Substitutions in an antibody Fv against a putative pterin-4-alpha-carbinolamine dehydratase

An aspartate on a β-strand sits in the middle of this site, presenting a negative charge between a helix face and more sheet. It belongs to a putative pterin-4-alpha-carbinolamine dehydratase from a Nitriliruptorales bacterium. Nothing here is measured: all structures and effects on binding come from computational prediction.

Target: MTDELNPDALHKALNELNGWSGTKDGIHKTYRFTDADLARAFVDRVSTLADQMNHHPDVSVDGGTVELLLVTHSAGGVTQKDLDLATRIDTGEAHGDANPDNPAAGRGDA

Starting Fv: VH: EVQLVESGGGLVRPGRSLRLSCTVSGFGFRYFFPSWVRQAPGKGLEWISFITSKPNGGTKEYAASVKGRFTISRDDSKNIAYLQMNSLKTEDTAVYYCTRRKKSLLRRSLKYIMDVWGQGTTVTVSS VL: DIQMTQSPSSLSASVGDRVTITCRTSQDIGYGLAWYQQKPGKAPKLLIFDADTLQTGVPSRFSGSGSGTVFTLTISSLQPEDFAAYYCQQIVTVRATFGQGTRLEIK

The two are predicted to dock like this:
Amino acid sequence: MTDELNPDALHKALNELNGWSGTKDGIHKTYRFTDADLARAFVDRVSTLADQMNHHPDVSVDGGTVELLLVTHSAGGVTQKDLDLATRIDTGEAHGDANPDNPAAGRGDA
Amino acid sequence: EVQLVESGGGLVRPGRSLRLSCTVSGFGFRYFFPSWVRQAPGKGLEWISFITSKPNGGTKEYAASVKGRFTISRDDSKNIAYLQMNSLKTEDTAVYYCTRRKKSLLRRSLKYIMDVWGQGTTVTVSS
Amino acid sequence: DIQMTQSPSSLSASVGDRVTITCRTSQDIGYGLAWYQQKPGKAPKLLIFDADTLQTGVPSRFSGSGSGTVFTLTISSLQPEDFAAYYCQQIVTVRATFGQGTRLEIK
Repeated sequence: MTDELNPDALHKALNELNGWSGTKDGIHKTYRFTDADLARAFVDRVSTLADQMNHHPDVSVDGGTVELLLVTHSAGGVTQKDLDLATRIDTGEAHGDANPDNPAAGRGDA
Repeated sequence: EVQLVESGGGLVRPGRSLRLSCTVSGFGFRYFFPSWVRQAPGKGLEWISFITSKPNGGTKEYAASVKGRFTISRDDSKNIAYLQMNSLKTEDTAVYYCTRRKKSLLRRSLKYIMDVWGQGTTVTVSS
Repeated sequence: DIQMTQSPSSLSASVGDRVTITCRTSQDIGYGLAWYQQKPGKAPKLLIFDADTLQTGVPSRFSGSGSGTVFTLTISSLQPEDFAAYYCQQIVTVRATFGQGTRLEIK
């Protein structure tokens, strides 16, 4: 409860994120890739980021389509950890390898 | 695409054991919630077990009809979910389906959808 | 566990008929209901989830409605391939429960 974002902070954060939507009970985004190899690479990168943060999304995969759902179950809702992970997924790490094509993040050159 | 293939069914006498496998093709098995649903001859569908992803704690749930006798498990390195069935009874005779339980946020609440199914494997428990 | 009761248990209909199948739940589940079609010898196939949302690839003659404790599946113009068993299932908890099924047969 105390780790949850208040409604105004969540609204502001969602407005600053590209393509994420939801409520205090969870935020989600769908990523559409032209082939399954690109979707696999994306899921692998998300998994690596999640392991580094010790904070994991719910991931659903169907062909080249990946849906991510972020919520902090121990806090009963969306927290700053969820927003931080969403941001890192969409921008990539500053000193790591560049994220390959990710069209659902607003940019992709596939 | 994601595909599920069950194996390990057969004819077995009451009191014996059998292990079913659900082999998942595609990627992302780490995040799947494999679930088992069975169907006795001429009867309806009965959910019997599921296991969450490892990031969700690997939590296992069982229907009362099989709790204590059946054990669900997963091997993420091989993309396989297992159902170990011990102390089998004639009423366990059924086609056993593996299915994926997709967790989605719909109309502001979490839903658990069985959106991908295998073709089933038949278990017959007969004396 | 949330109990699910379908009606009717079976019905006979002709190609072109409009049919409805009802699912009642033992407690309020909001919109958290799915419908499945199962043809003989085949695995169930998801038709509808969250009461009224068609799964990708499902023909538009299928529709779902309802909320709370009463839900319906409607087939607006029955086709030969629609003769099958139909099951409702609540999707609000991890401990899934299914209706007992409705067998739709050709008259």

H: and L: mark the binder's heavy and light chains, numbered sequentially. Unprefixed residues, such as that aspartate, D58, are the target's. Each variant is built on, and compared with, the best design so far, called the reference.

1. H:N56->K + H:K103->R. H:N56 in CDR-H2 hydrogen-bonds to D58, while H:K103 in CDR-H3 salt-bridges to D58, touches L69 and hydrogen-bonds to H73. Relative to the start, the pair strengthens the predicted association and becomes the reference. H:K56 forms a salt bridge with D58 and a hydrogen bond to the backbone of H56, while H:R103 retains the D58 and H73 bonds. A second positive charge at the aspartate plausibly helps, though neither substitution is tested alone.

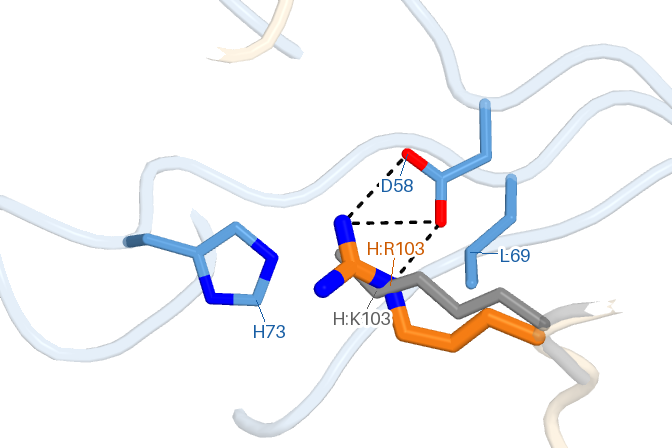
H:K103->R beside D58, L69 and H73, with the old side chain gray, the new one orange and target residues blue. Dashes in these pictures mark polar contacts in a single prediction; only those that persist from model to model count as bonds in the text.

2. H:L110->I. This CDR-H3 leucine rests against L69 on the sheet. The substitution boosts predicted affinity and is carried forward. Isoleucine touches the same residue, and H:L105 loses contact with G26. The contacts don't explain the gain, though β-branching may steady the loop.

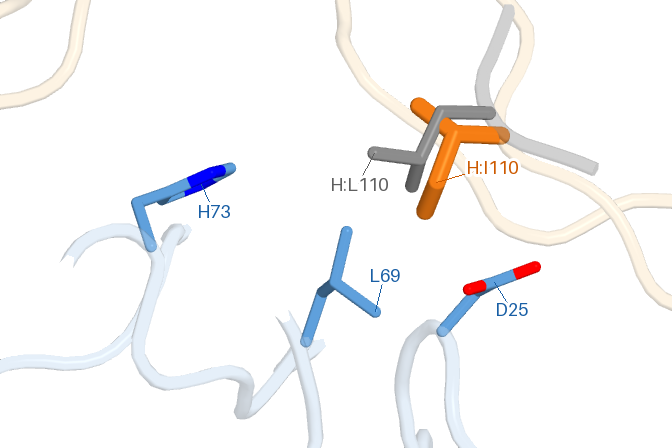
H:L110->I with D25, L69 and H73.

3. H:S104->A. The CDR-H3 serine only grazes E67 and L69. With alanine, the binder ends up binding far worse in the model, so the reference stands. H:A104 brushes L69 alone, and H:L105 regains G26. Such small contact changes don't account for so large a drop.

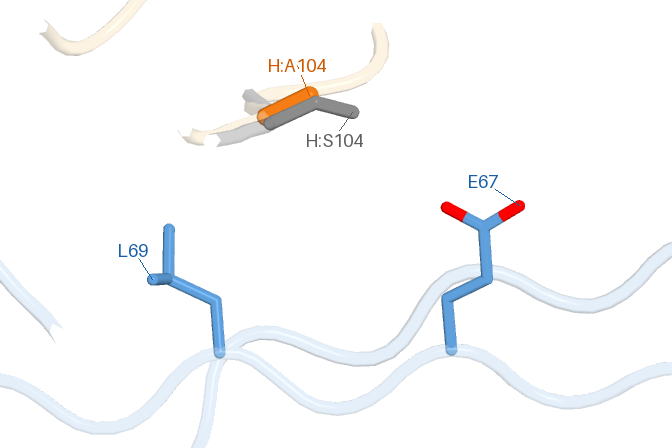
H:S104->A with E67 and L69.

4. H:S109->R. This CDR-H3 serine has no lasting target contact. When arginine is introduced, predicted binding is essentially unchanged, and the serine stays. The arginine finds no steady partner either, which probably explains the indifference, although H:S104 picks up a hydrogen bond to E67.

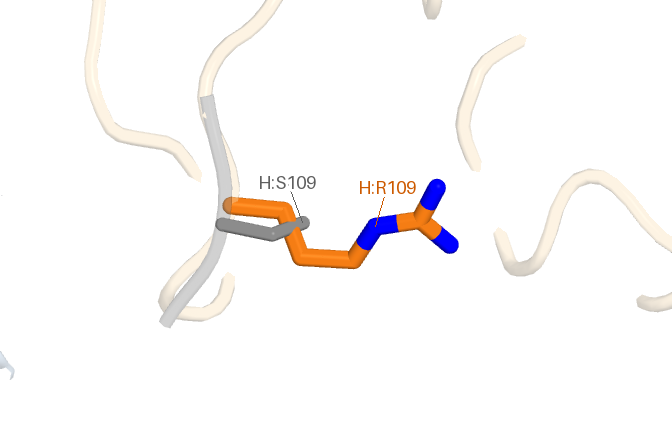
H:S109->R, with no target residue near enough to draw.

5. H:Y31->L + H:L105->G + H:R108->A. H:Y31 in CDR-H1 lies against V43 and V59 and hydrogen-bonds to S47; in CDR-H3, H:L105 touches H28 and H:R108 touches T23. Together these greatly weaken the predicted association and are dropped. The model cannot place the Fv reliably, so new contacts can't be read. Shrinking three contacting side chains at once probably removes too much surface.

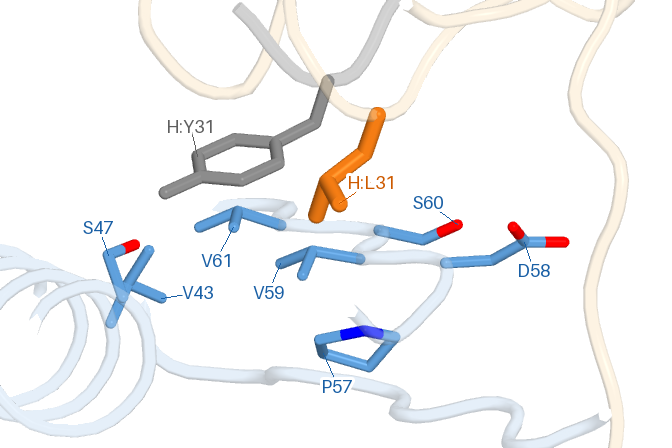
H:Y31->L, laid onto the reference pose, with V43, S47 and V59 among the target residues.

6. H:Y31->L + H:K102->R + H:L105->F. The tyrosine bridges helix and strand, H:L105 meets H28, and H:K102 in CDR-H3 lies on S60 and salt-bridges to E67. The combination severely compromises predicted affinity and is discarded. H:F105 spreads over G22, G26, H28 and L69, but H:L31 holds only V59 and H:R102 lacks the E67 bridge. H:F27 also loses V61, and H:R30 its bridge to D51. The extra packing apparently cannot offset these losses.

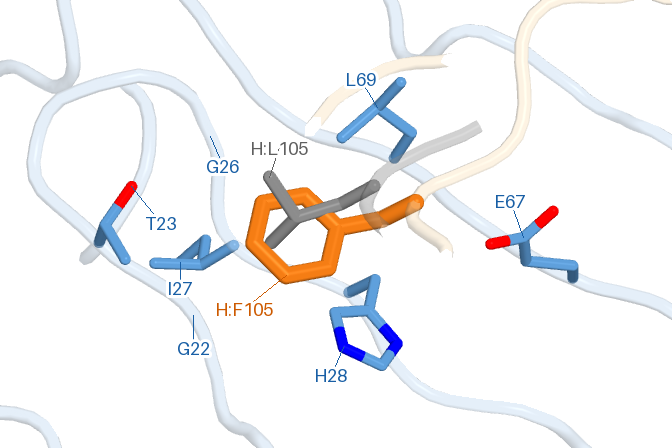
H:L105->F with G22, G26, H28, E67 and L69 among its target neighbors.

7. H:F27->M. This CDR-H1 ring nestles against R40 and V43 on the helix and V61 on the strand. With methionine, the binder is expected to bind far worse, so phenylalanine stays. Only the V61 contact survives at this position, despite new S47 contacts from H:R30 and H:Y31. A slim, flexible chain seems unable to span the patch as a flat ring does.

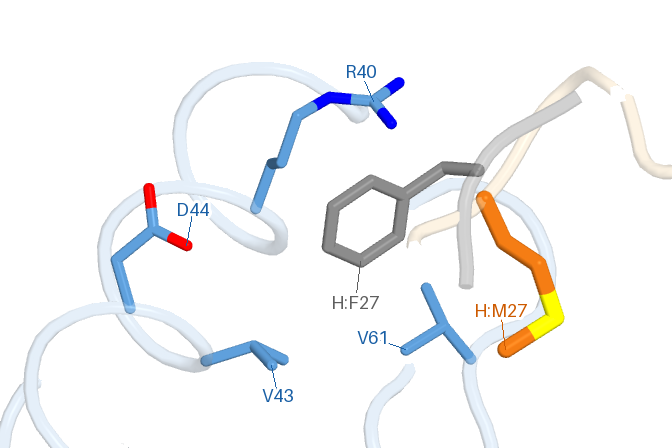
H:F27->M with R40, V43, D44 and V61.

8. H:F33->H + H:R108->G + H:S109->R. H:F33 in CDR-H1 skims D58, H:R108 leans on T23, and H:S109 has no steady partner. When these are introduced, predicted binding improves, giving a new reference. H:H33 hydrogen-bonds to D58, the H:G108 backbone hydrogen-bonds to T23, and H:R109 just reaches D25. H:K56 and H:R103 also pack against D58. Histidine offers a carboxylate the donor that phenylalanine lacks, and glycine may let the backbone approach. Since H:S109->R alone is neutral, those two are likelier contributors, but neither is isolated.

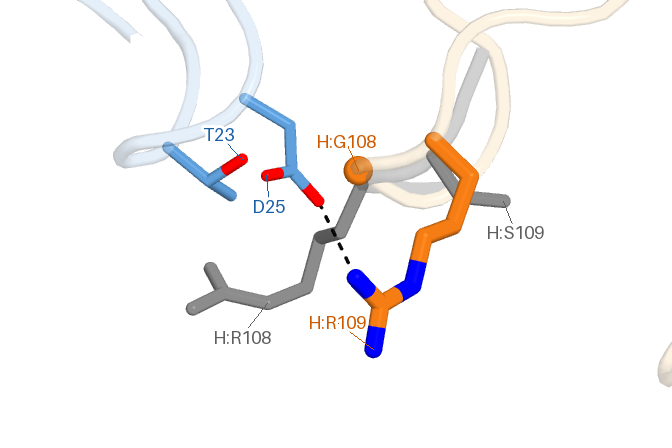
H:R108->G + H:S109->R with T23 and D25.

9. H:F32->L + L:L33->V + L:T53->S. These residues, in CDR-H1, CDR-L1 and CDR-L2 respectively, make no persistent target contact. The trio does not appreciably alter the predicted association and is not kept. The replacements stay off the target too, so modest trimming here seems tolerated.

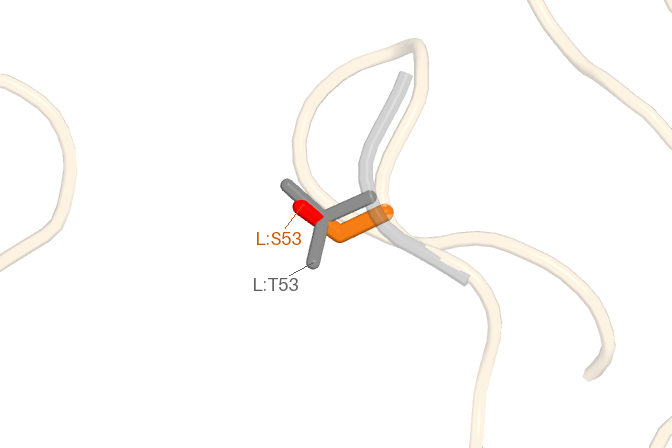
L:T53->S, with no target residue in drawing range.

10. H:P34->L. The proline, at the end of CDR-H1, has no stable contact with the target. The substitution sharply compromises predicted affinity, so proline remains. Leucine makes no contact either, suggesting an indirect effect: proline's constrained backbone may position H:H33 and the loop before it.

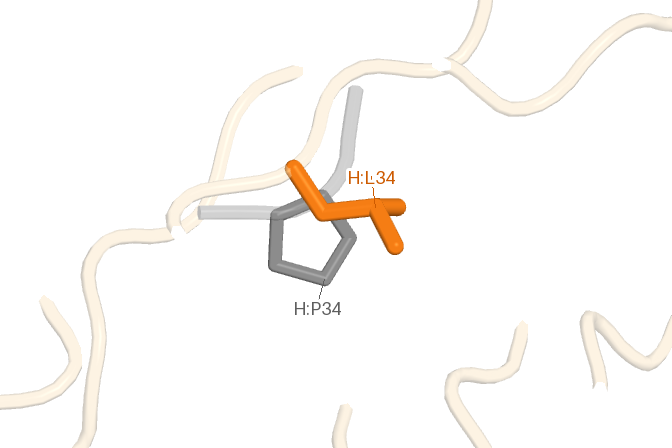
H:P34->L, with no target residue close enough to show.

11. H:R30->P + H:G108->L + H:I110->D. H:R30 in CDR-H1 salt-bridges to D51, the H:G108 backbone bonds to T23, and H:I110 sits on L69. The binder ends up binding far worse in the prediction, and the reference holds. The pose shifts: H:P30 has no steady contact, H:L108 lies against D25, G26 and L69, and H:D110 hydrogen-bonds to H73. Losing a salt bridge, a backbone bond and a hydrophobic contact together likely outweighs the replacements.

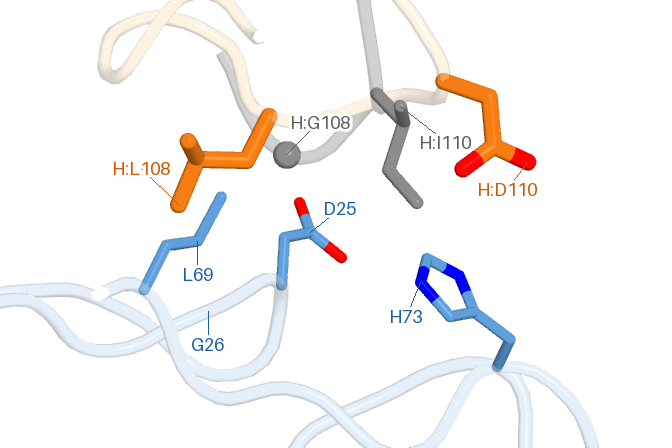
H:G108->L + H:I110->D with D25, G26, L69 and H73, the old binder laid onto the new pose.

12. H:R30->H + H:Y31->G + H:K56->N. The original residues engage D51, the V43/S47/V59 patch, and H56 and D58, respectively. When all three are replaced, predicted binding is greatly weakened, and the variant is set aside. No trustworthy pose emerges. Removing two positive charges and an aromatic ring plausibly strips too many anchors, but blame can't be apportioned.

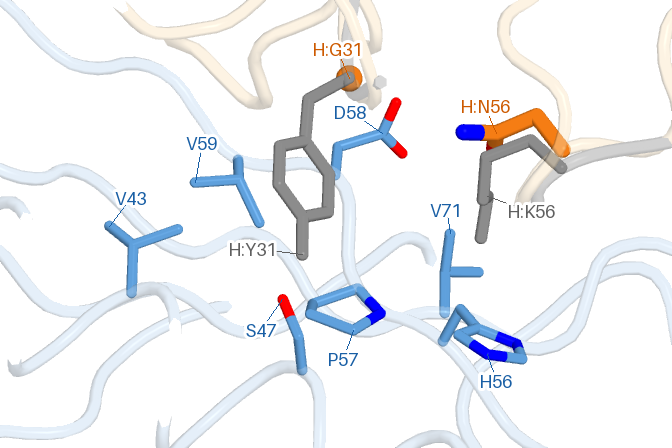
H:K56->N + H:Y31->G, laid onto the reference pose, with target residues including V43, S47, H56, D58 and V59.

13. H:R101->I + H:S104->A. H:R101 in CDR-H3 has no steady target contact, and H:S104 grazes E67 and L69. The pair leaves the predicted association about the same and is not adopted. H:I101 stays off the target, while H:A104 grazes both of the serine's neighbors. Given variant 3, alanine's cost seems to depend on context, whether H:I101 or the substitutions from variant 8.

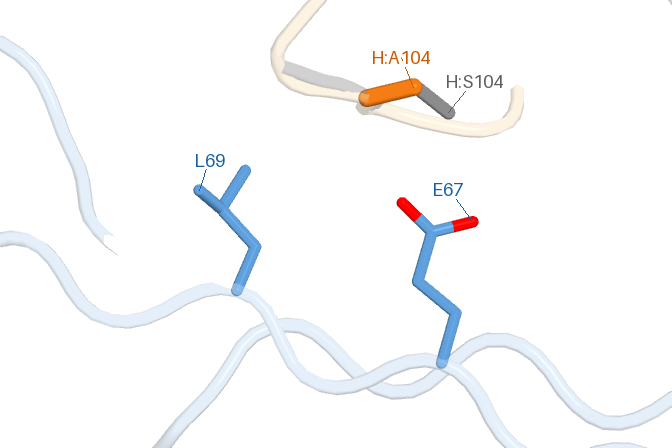
H:S104->A beside E67 and L69.

14. H:Y31->I. The tyrosine covers V43 and V59 and hydrogen-bonds to S47. The substitution compromises predicted affinity, so tyrosine is retained. Isoleucine reaches only V59, as leucine does in variant 6, and H:K56 gains contact with P57. Hydrophobicity alone appears insufficient without the ring's reach and its hydroxyl.

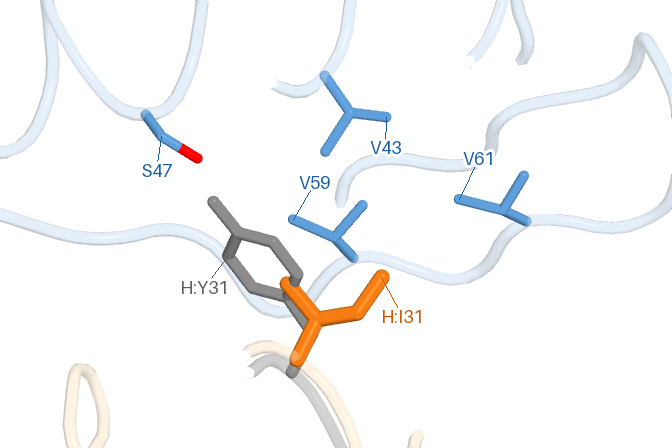
H:Y31->I with V43, S47, V59 and V61.

15. H:F27->Q + H:S104->G + H:R109->S. The ring contacts R40, V43 and V61, H:S104 skims E67 and L69, and H:R109 skims D25. The binder ends up with far worse modelled binding, and the reference is unchanged. H:Q27 keeps only V61, H:G104 brushes L69, and H:S109 has no steady contact. The echo of variant 7 points to the missing ring, though the other substitutions may contribute.

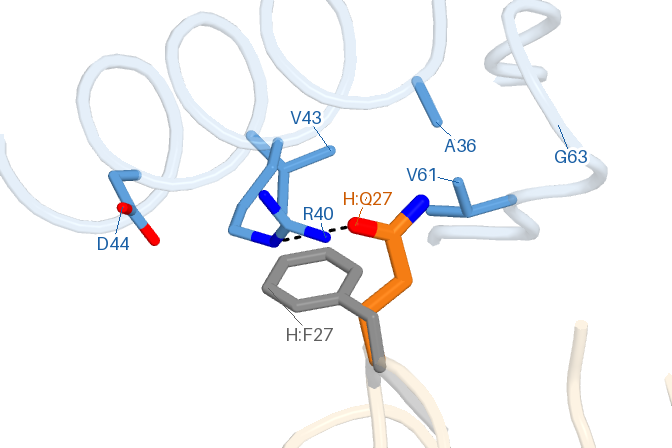
H:F27->Q with R40, V43, D44 and V61 among the surrounding target residues.

16. H:P34->L + L:L33->V. Neither original residue has a steady hold on the target. When both are replaced, predicted binding is weakened, and the pair is dropped. The new residues make no lasting contacts either. The loss is milder than in variant 10, for reasons the contacts don't reveal, but it again fits a structural role for proline.

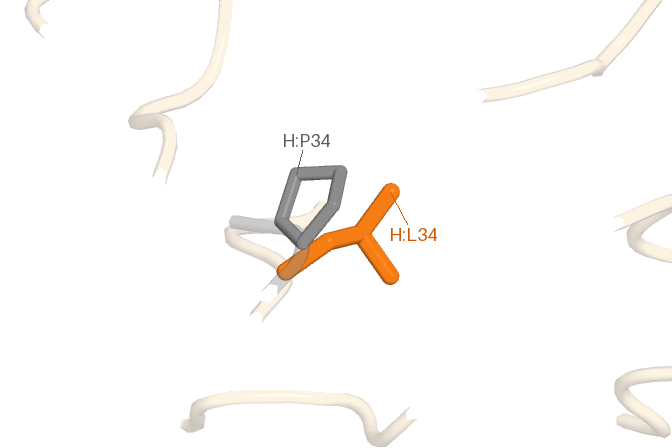
H:P34->L, with no target residue near enough to appear.

The best design is variant 8, carrying H:F33->H + H:N56->K + H:K103->R + H:R108->G + H:S109->R + H:L110->I. It is predicted to bind far better than the start, with a confidently modelled interface.

Final Fv: VH: EVQLVESGGGLVRPGRSLRLSCTVSGFGFRYFHPSWVRQAPGKGLEWISFITSKPKGGTKEYAASVKGRFTISRDDSKNIAYLQMNSLKTEDTAVYYCTRRKRSLLRGRIKYIMDVWGQGTTVTVSS VL: DIQMTQSPSSLSASVGDRVTITCRTSQDIGYGLAWYQQKPGKAPKLLIFDADTLQTGVPSRFSGSGSGTVFTLTISSLQPEDFAAYYCQQIVTVRATFGQGTRLEIK

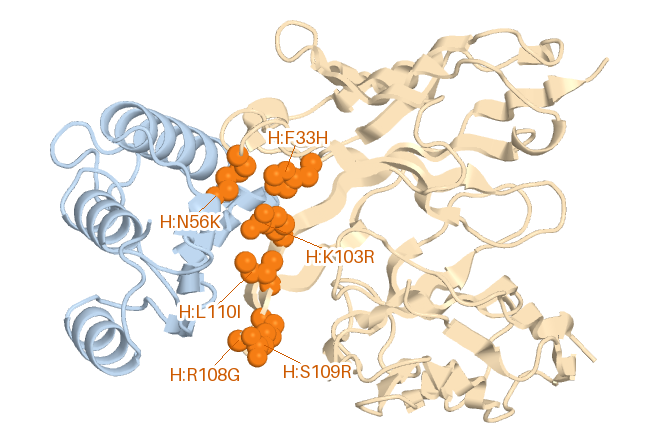
The final complex, with the target pale blue, the binder pale orange and side chains that differ from the start as orange spheres.

The predictions favor a heavy-chain interface that surrounds D58 with positive charges and hydrogen-bond donors: H:K56, H:R103 and H:H33. They also favor aromatic rings where helix meets sheet, with H:F27 on R40, V43 and V61, and H:Y31 on V43 and V59 with its hydroxyl at S47. The favored design pairs H:R30 with D51 and H:K102 with E67, though neither is changed alone. Across the sheet it places aliphatic H:L105 on G26 and H28, H:I110 on L69, and the H:G108 backbone at T23.

The model argues against replacing either ring with a nonaromatic side chain, giving up the salt bridges, or swapping H:P34 for leucine, even though that position makes no steady contact. Serine is the safer choice at H:104, where alanine's predicted cost varies with its surroundings.